An arginine on an exposed strand is the most distinctive residue of this site on a type VI secretion system protein from Alphaproteobacteria, and both chains of the antibody Fv studied here converge on it. All structures and effects come from computation, and none from experiment.

Target sequence: MDSPVAVDLVFVMDADALQGVANLSAAQWFKDKGQLLLAYPTGLRVRSFELVPRRSLAYPLAAADEGVAALVFAHYPTPGTHRARVDRLKSVNVRLGRNAFTIEPGQ

Starting design: VH: QITLKESGPTLVKPTQTLTLTCTFSGFSLSSSDMEVSWIRQPPGKALEWLASILPGGMKQNNPSLKSRLTVTKDTSKNQVVLTMTNMDPVDTATYYCARLVGGKNFTLYFGIWGQGTLVTVSS VL: DIQMTQSPSSLSTSVGDRVTITCRASQDINKYLAWYQQKPGKAPKLLIYAASTLQSGVASRFSGSGSGTDFTFTISSLQPEDVATYFCQQDFREPYTFGQGTKLEIK

Folding the sequences together gives this model.
Amino acid sequence: MDSPVAVDLVFVMDADALQGVANLSAAQWFKDKGQLLLAYPTGLRVRSFELVPRRSLAYPLAAADEGVAALVFAHYPTPGTHRARVDRLKSVNVRLGRNAFTIEPGQ
Amino acid sequence: QITLKESGPTLVKPTQTLTLTCTFSGFSLSSSDMEVSWIRQPPGKALEWLASILPGGMKQNNPSLKSRLTVTKDTSKNQVVLTMTNMDPVDTATYYCARLVGGKNFTLYFGIWGQGTLVTVSS
Amino acid sequence: DIQMTQSPSSLSTSVGDRVTITCRASQDINKYLAWYQQKPGKAPKLLIYAASTLQSGVASRFSGSGSGTDFTFTISSLQPEDVATYFCQQDFREPYTFGQGTKLEIK
């Protein structure tokens, strides 16, 4: 049985917050998450999930105001950035593999 | 008209596992983008969000209770099931299921609630 | 966790009076706040979301305002059927948290 992987869907509501998080690896995000949420109390909105490999997160992205970004971070122990920017999609389908995830366009 | 109804035991002994079922009417879980949440209210206290399950089966748990909670979906029975292990008298509460709805700018709110079921935990 | 503090805890007033209930968040939650009505033995009912948006089918005497940390719920003219407990809920960040409620009674 594969271990659960923490997956955060991060909505970035302003430019300062985007500058603070857009280039983080998942390792950096999960390490600094508490501090980042305090630093950007109105700029970050987070939804947190646990997935097992071979499962998917399907999430409809509601129509957002201009300038709203969305990021996916997956807390894999393996090397890699484990981050994706998904704000140009109408919906996001995050498919987890054992050591990495992929983003599929929504149906 | 969409309705939700909780069912399960009303009395549980400490250390036992609680299993509650939320049954839906007026729509099908197999054809719906429905996110369902479990929320409880201890007597005289604030409501507490426990867990959610998304259309694709993804789960979301309150971190303070994460190790004790399991949420599953049975689309053939139009049901969502909450399992909570190692029950304690402090877990005595009315348990609700509710539909979590997304609006513009990623607002989230509980738009439709079940009637709730009181679960008492005592020896 | 974001704590939601409501005041008053209870309120007794007359039919036709204006009712005001406040909710304070322990940190800036922008406009991510909802108000619910719960009558004894009944399910909670959503009245307002996004701080000020009236849910479809809800009477216009109900309103909400505020952003940041301080929020207000108002009944412009209390009706007998409005006897209930009212509570706020923040949806800014998981875990979603609720105020303890305000019990509203008729004198």

Numbering is sequential along each chain and follows no antibody scheme. Binder residues are marked heavy or light, and unmarked residues belong to the target. At the start, the arginine, R47, forms salt bridges with heavy E35 and light E94, while nearby R45 pairs with light D91.

## Trial 1: heavy F106Q

Owing to heavy F106Q, the modelled complex strengthens greatly, and this variant becomes the baseline. The CDR-H3 phenylalanine lies against F11, L61, A64 and V68. Glutamine keeps only the F11 contact and a backbone hydrogen bond to R45. Elsewhere, light Q27 and light R93 gain hydrogen bonds to the backbone of P41 and Y40 respectively, light F92 meets R45, and heavy N105 loses its bond to D65. Removing the ring may let the light chain settle closer.

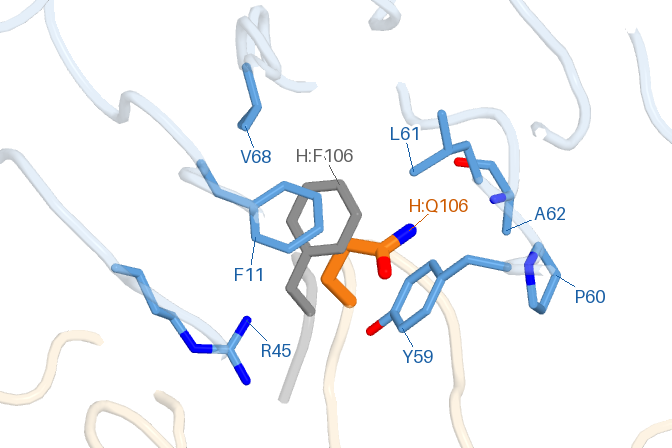
Heavy F106Q near target F11, R45 and L61, with the old side chain gray, the new one orange and target residues blue. Each close-up shows one of several predicted models, with close polar atoms joined by dashes; the text goes by what most predictions agree on, which may be fewer bonds.

## Trial 2: light N30D

For the light N30D variant, predicted binding shows a large loss relative to the baseline. The CDR-L1 asparagine only grazes M13, yet with aspartate the binder cannot be placed reliably. So slight a contact does not explain the loss.

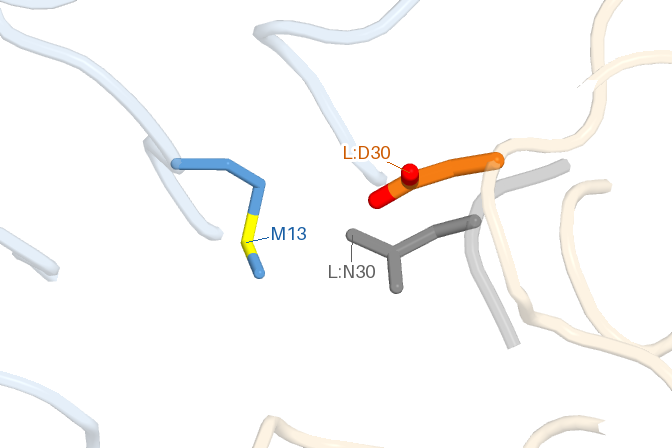
Light N30D beside target M13.

## Trial 3: heavy K59S

Heavy K59S is expected to render the binder far less adherent to the target. The CDR-H2 lysine shares a main-chain hydrogen bond with E50, whereas serine holds no lasting contact. Also lost are the bonds from heavy G56 to R55 and light Q27 to P41, and the packing of light F92 against T42. Serine has the same backbone groups, so the cause may be a shift in the loop.

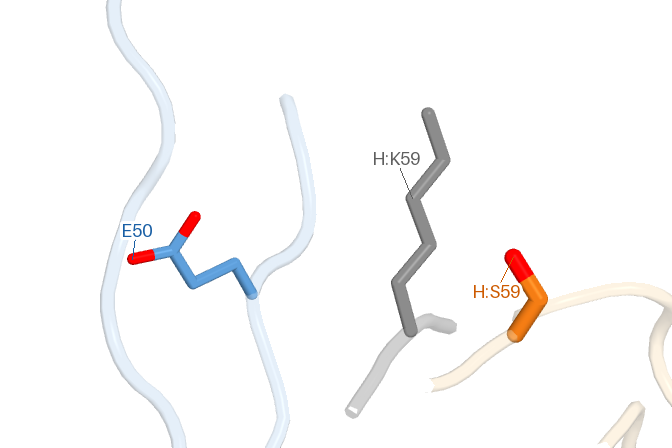
Heavy K59S beside target E50.

## Trial 4: light N30A

What light N30A produces is much weaker predicted binding. Alanine removes the amide that brushes M13, and again no dependable binding arrangement emerges. Since a neutral replacement fails as the charged one does, the asparagine may help to shape CDR-L1.

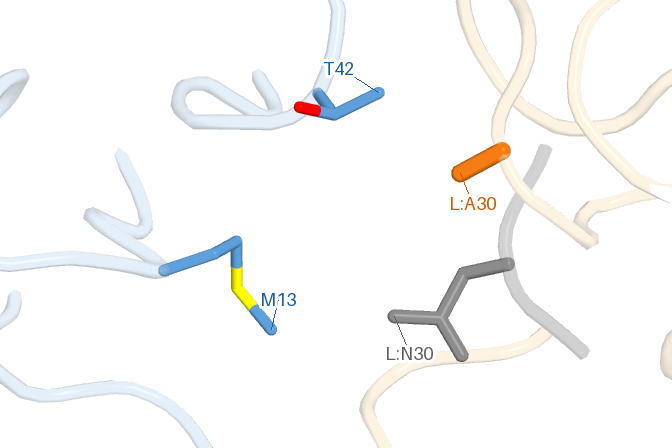
Light N30A with target M13 and T42.

## Trial 5: heavy M58F

With heavy M58F, the modelled complex stays about as stable as before, and the baseline stands. The CDR-H2 methionine rests on the hydrophobic patch of F49, L51 and L57. Phenylalanine keeps these partners and adds S56, but the wider coverage brings no evident benefit.

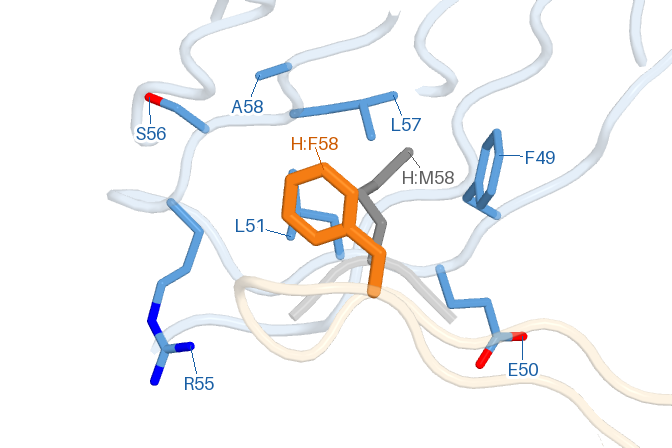
Heavy M58F among target F49, L51, S56 and L57.

## Trial 6: heavy Q106L

Computed binding for heavy Q106L falls far below the baseline. Glutamine touches F11 and bonds through its backbone to R45, while the leucine variant has no reliable placement. Both leucine and phenylalanine trail glutamine, which suggests that a polar tip suits this position despite its hydrophobic neighbours.

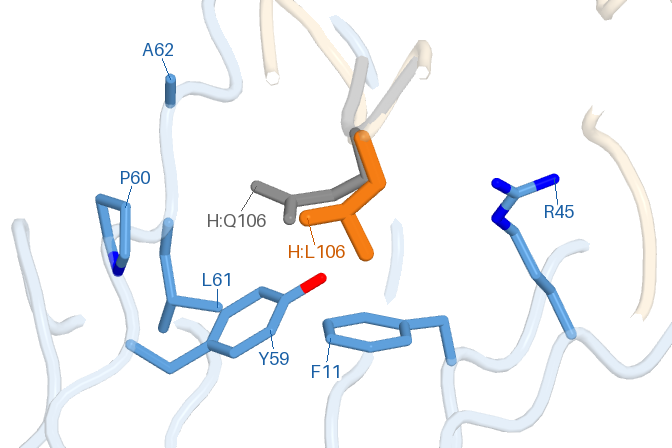
Heavy Q106L near target F11, R45, Y59 and P60.

## Trial 7: heavy M58A

Heavy M58A is predicted to make the binder hold the target much more firmly, and it joins the baseline. Alanine contacts F49, L51 and L57, just as methionine does, so the partners alone do not explain the gain. A methyl group may fill the available space while letting CDR-H2 lie closer to the target's strands.

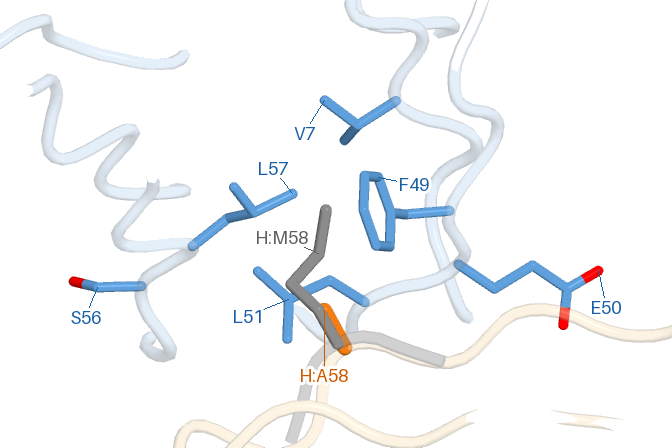
Heavy M58A facing target F49, L51 and L57.

## Trial 8: light R93K

Light R93K produces weaker computed binding. The CDR-L3 arginine lies against L37 and P41 and hydrogen bonds to the backbone of L37, Y40, P41 and L44. Lysine retains the charge but sustains none of these contacts, probably because its amine cannot span the carbonyls that a broad guanidinium group reaches.

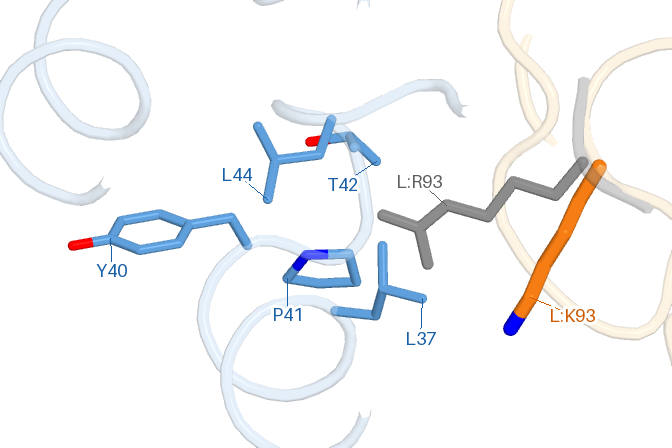
Light R93K with target L37, Y40, P41 and L44.

## Trial 9: heavy Q60D

After heavy Q60D, the predicted strength of the complex is essentially unchanged, and glutamine stays. This CDR-H2 residue hydrogen bonds to R47 and the S48 backbone. Aspartate instead forms a salt bridge with R47, and both touch F49. Heavy N105 gains a backbone bond to R45, but the baseline's bond from heavy Q106 to Y59 goes, as does the packing of light E94 against R47. The changes appear to cancel.

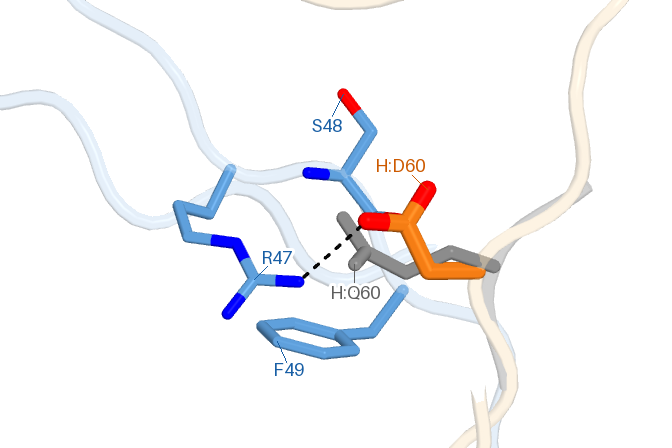
Heavy Q60D beside target R47, S48 and F49.

## Trial 10: light E94T

For light E94T, the result is a large loss of predicted binding. The CDR-L3 glutamate lies along R47, pairs with its charge and hydrogen bonds to the S48 backbone. Threonine, shorter and neutral, makes no persistent contact. Light D28 and light F92 also leave T42, and the latter leaves R45. A new salt bridge from heavy K104 to E66 apparently cannot compensate.

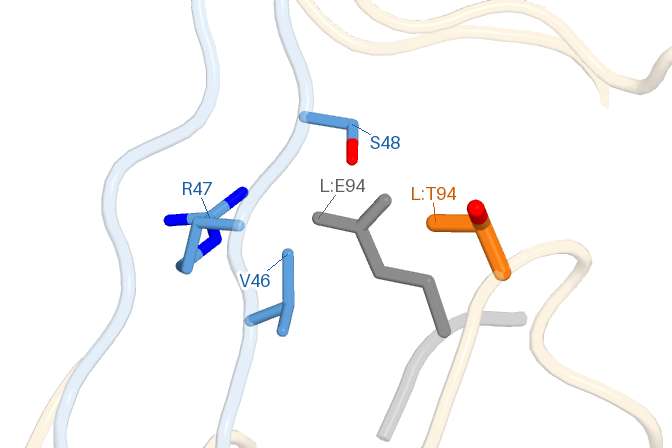
Light E94T beside target V46, R47 and S48.

## Trial 11: heavy A58V

Heavy A58V renders the binder's modelled grip much weaker. Valine meets F49, L51 and L57 as alanine does, but in CDR-H3 heavy N105 parts from E66 and heavy Q106 loses its bond to Y59. Methionine, phenylalanine and valine all fare worse than alanine, so added bulk here plausibly disturbs the seating of the heavy chain.

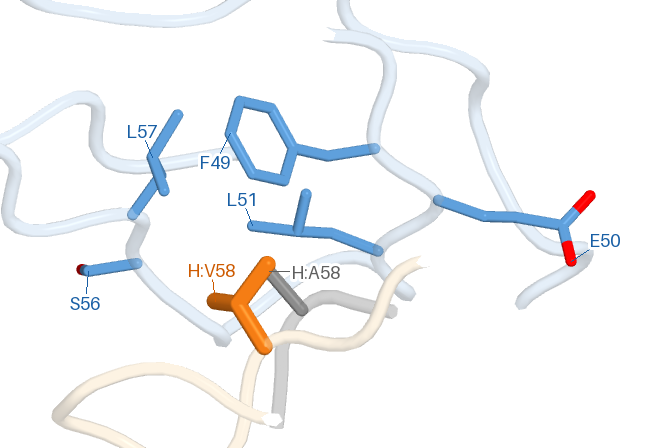
Heavy A58V facing target F49, L51 and L57.

## Trial 12: heavy G102I

What heavy G102I produces is tighter predicted binding, and the mutation is carried forward. The CDR-H3 glycine has no stable contact with the target, whereas isoleucine reaches Y59 and P60. Their rings offer a nonpolar surface, and burying it probably accounts for the gain.

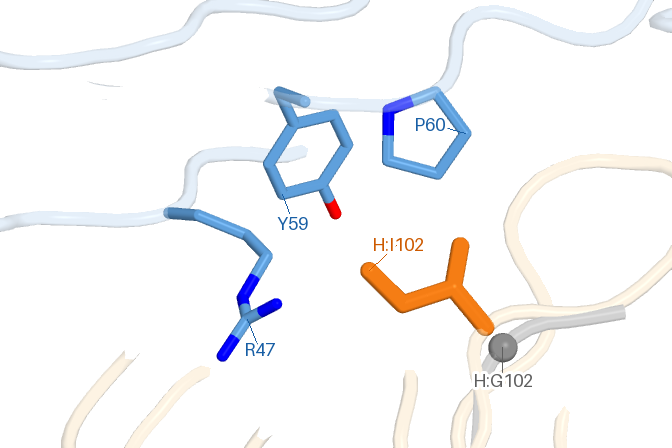
Heavy G102I near target R47, Y59 and P60.

## Trial 13: light R93Q

With light R93Q, the computed complex holds about as well as the baseline, which keeps arginine. Glutamine gives up the backbone bonds to L37, Y40, P41 and L44 along with the associated packing, and light F92 leaves T42. The contacts do not explain why this is tolerated when lysine is not, and they may overstate the arginine's worth.

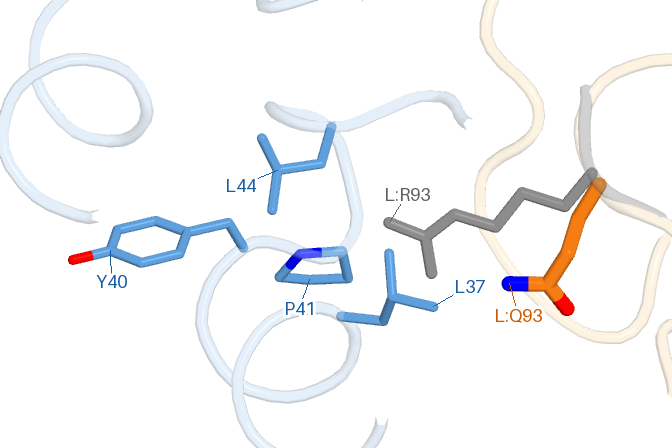
Light R93Q with target L37, Y40, P41 and L44.

## Trial 14: heavy K59I

Predicted binding for heavy K59I is at parity with the baseline, so lysine remains. Isoleucine preserves the main-chain hydrogen bond to E50. Set beside the serine result, this suggests that the backbone pairing matters and the positive charge is dispensable, consistent with isoleucine's preference for extended conformations.

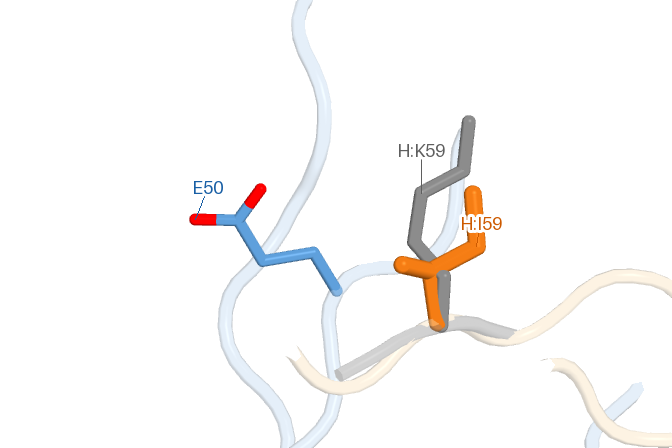
Heavy K59I beside target E50.

## Trial 15: heavy N105H

Heavy N105H leaves the binder's expected affinity about where it was and is not adopted. The CDR-H3 asparagine touches E66 and hydrogen bonds to its backbone. Histidine keeps only the packing, so that bond seems to contribute little.

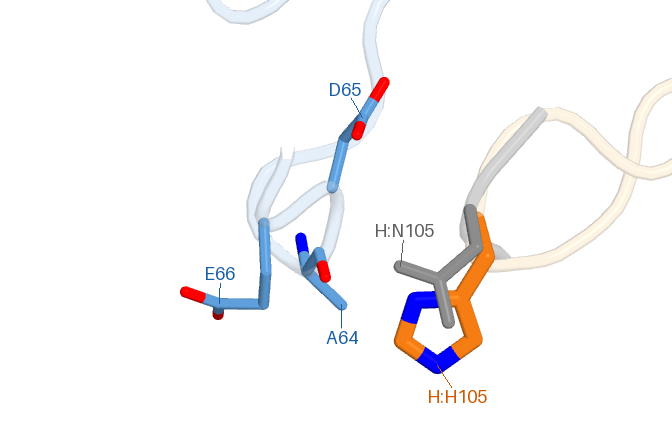
Heavy N105H near target A64, D65 and E66.

## Trial 16: light Y96F

Light Y96F produces essentially unaltered binding in the prediction, and tyrosine is retained. Without the hydroxyl, this CDR-L3 residue loses its hydrogen bond to R47 and only skims the arginine. Light E94 gains a salt bridge to R47 that the current baseline lacks, which may compensate, while heavy N105 loses its contacts with E66.

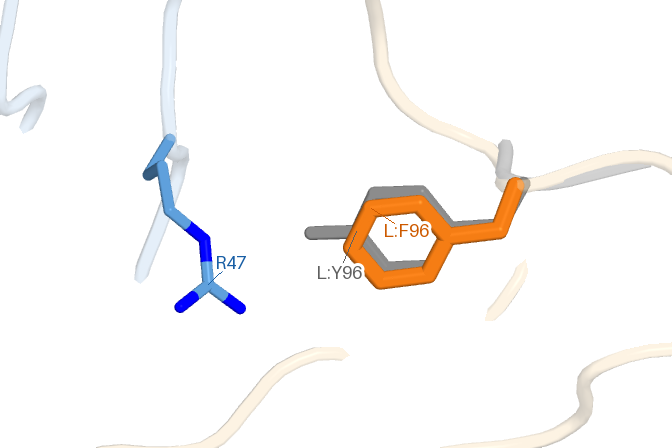
Light Y96F beside target R47.

## The resulting design

The best design carries heavy M58A, heavy G102I and heavy F106Q. Its interface is modelled with confidence, and it is predicted to bind far better than the start.

Final design: VH: QITLKESGPTLVKPTQTLTLTCTFSGFSLSSSDMEVSWIRQPPGKALEWLASILPGGAKQNNPSLKSRLTVTKDTSKNQVVLTMTNMDPVDTATYYCARLVIGKNQTLYFGIWGQGTLVTVSS VL: DIQMTQSPSSLSTSVGDRVTITCRASQDINKYLAWYQQKPGKAPKLLIYAASTLQSGVASRFSGSGSGTDFTFTISSLQPEDVATYFCQQDFREPYTFGQGTKLEIK

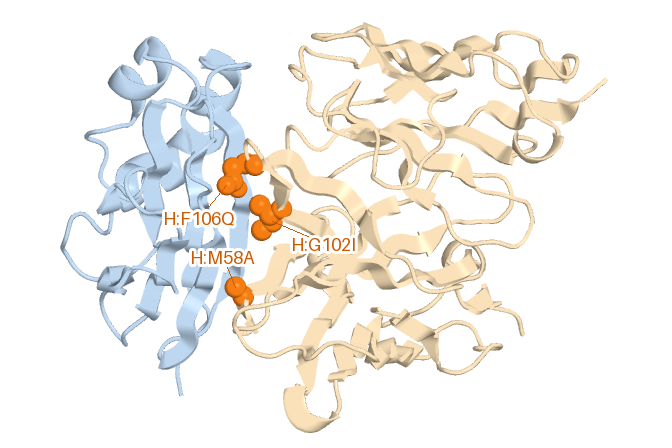
The whole final complex, with the target pale blue, the binder pale orange and the side chains that differ from the start as orange spheres.

The predictions favor a binder that meets the target's arginines with acidic side chains: heavy E35 and light E94 at R47, and light D91 at R45. Of these, only light E94 is varied, and threonine serves poorly there. Other partners of R47 are more forgiving, with aspartate accepted at heavy 60 and phenylalanine at light 96.

On the heavy chain, the preferences are a small alanine at position 58 against F49, L51 and L57, a residue at 59 that maintains backbone pairing with E50, a hydrophobic isoleucine at 102 over Y59 and P60, and a polar glutamine at 106, which in the final model hydrogen bonds to Y59 and the P60 backbone. On the light chain, they are asparagine at 30 and arginine or glutamine at 93. The predictions disfavor bulk at heavy 58, serine at heavy 59, leucine or phenylalanine at heavy 106, aspartate or alanine at light 30, and lysine at light 93.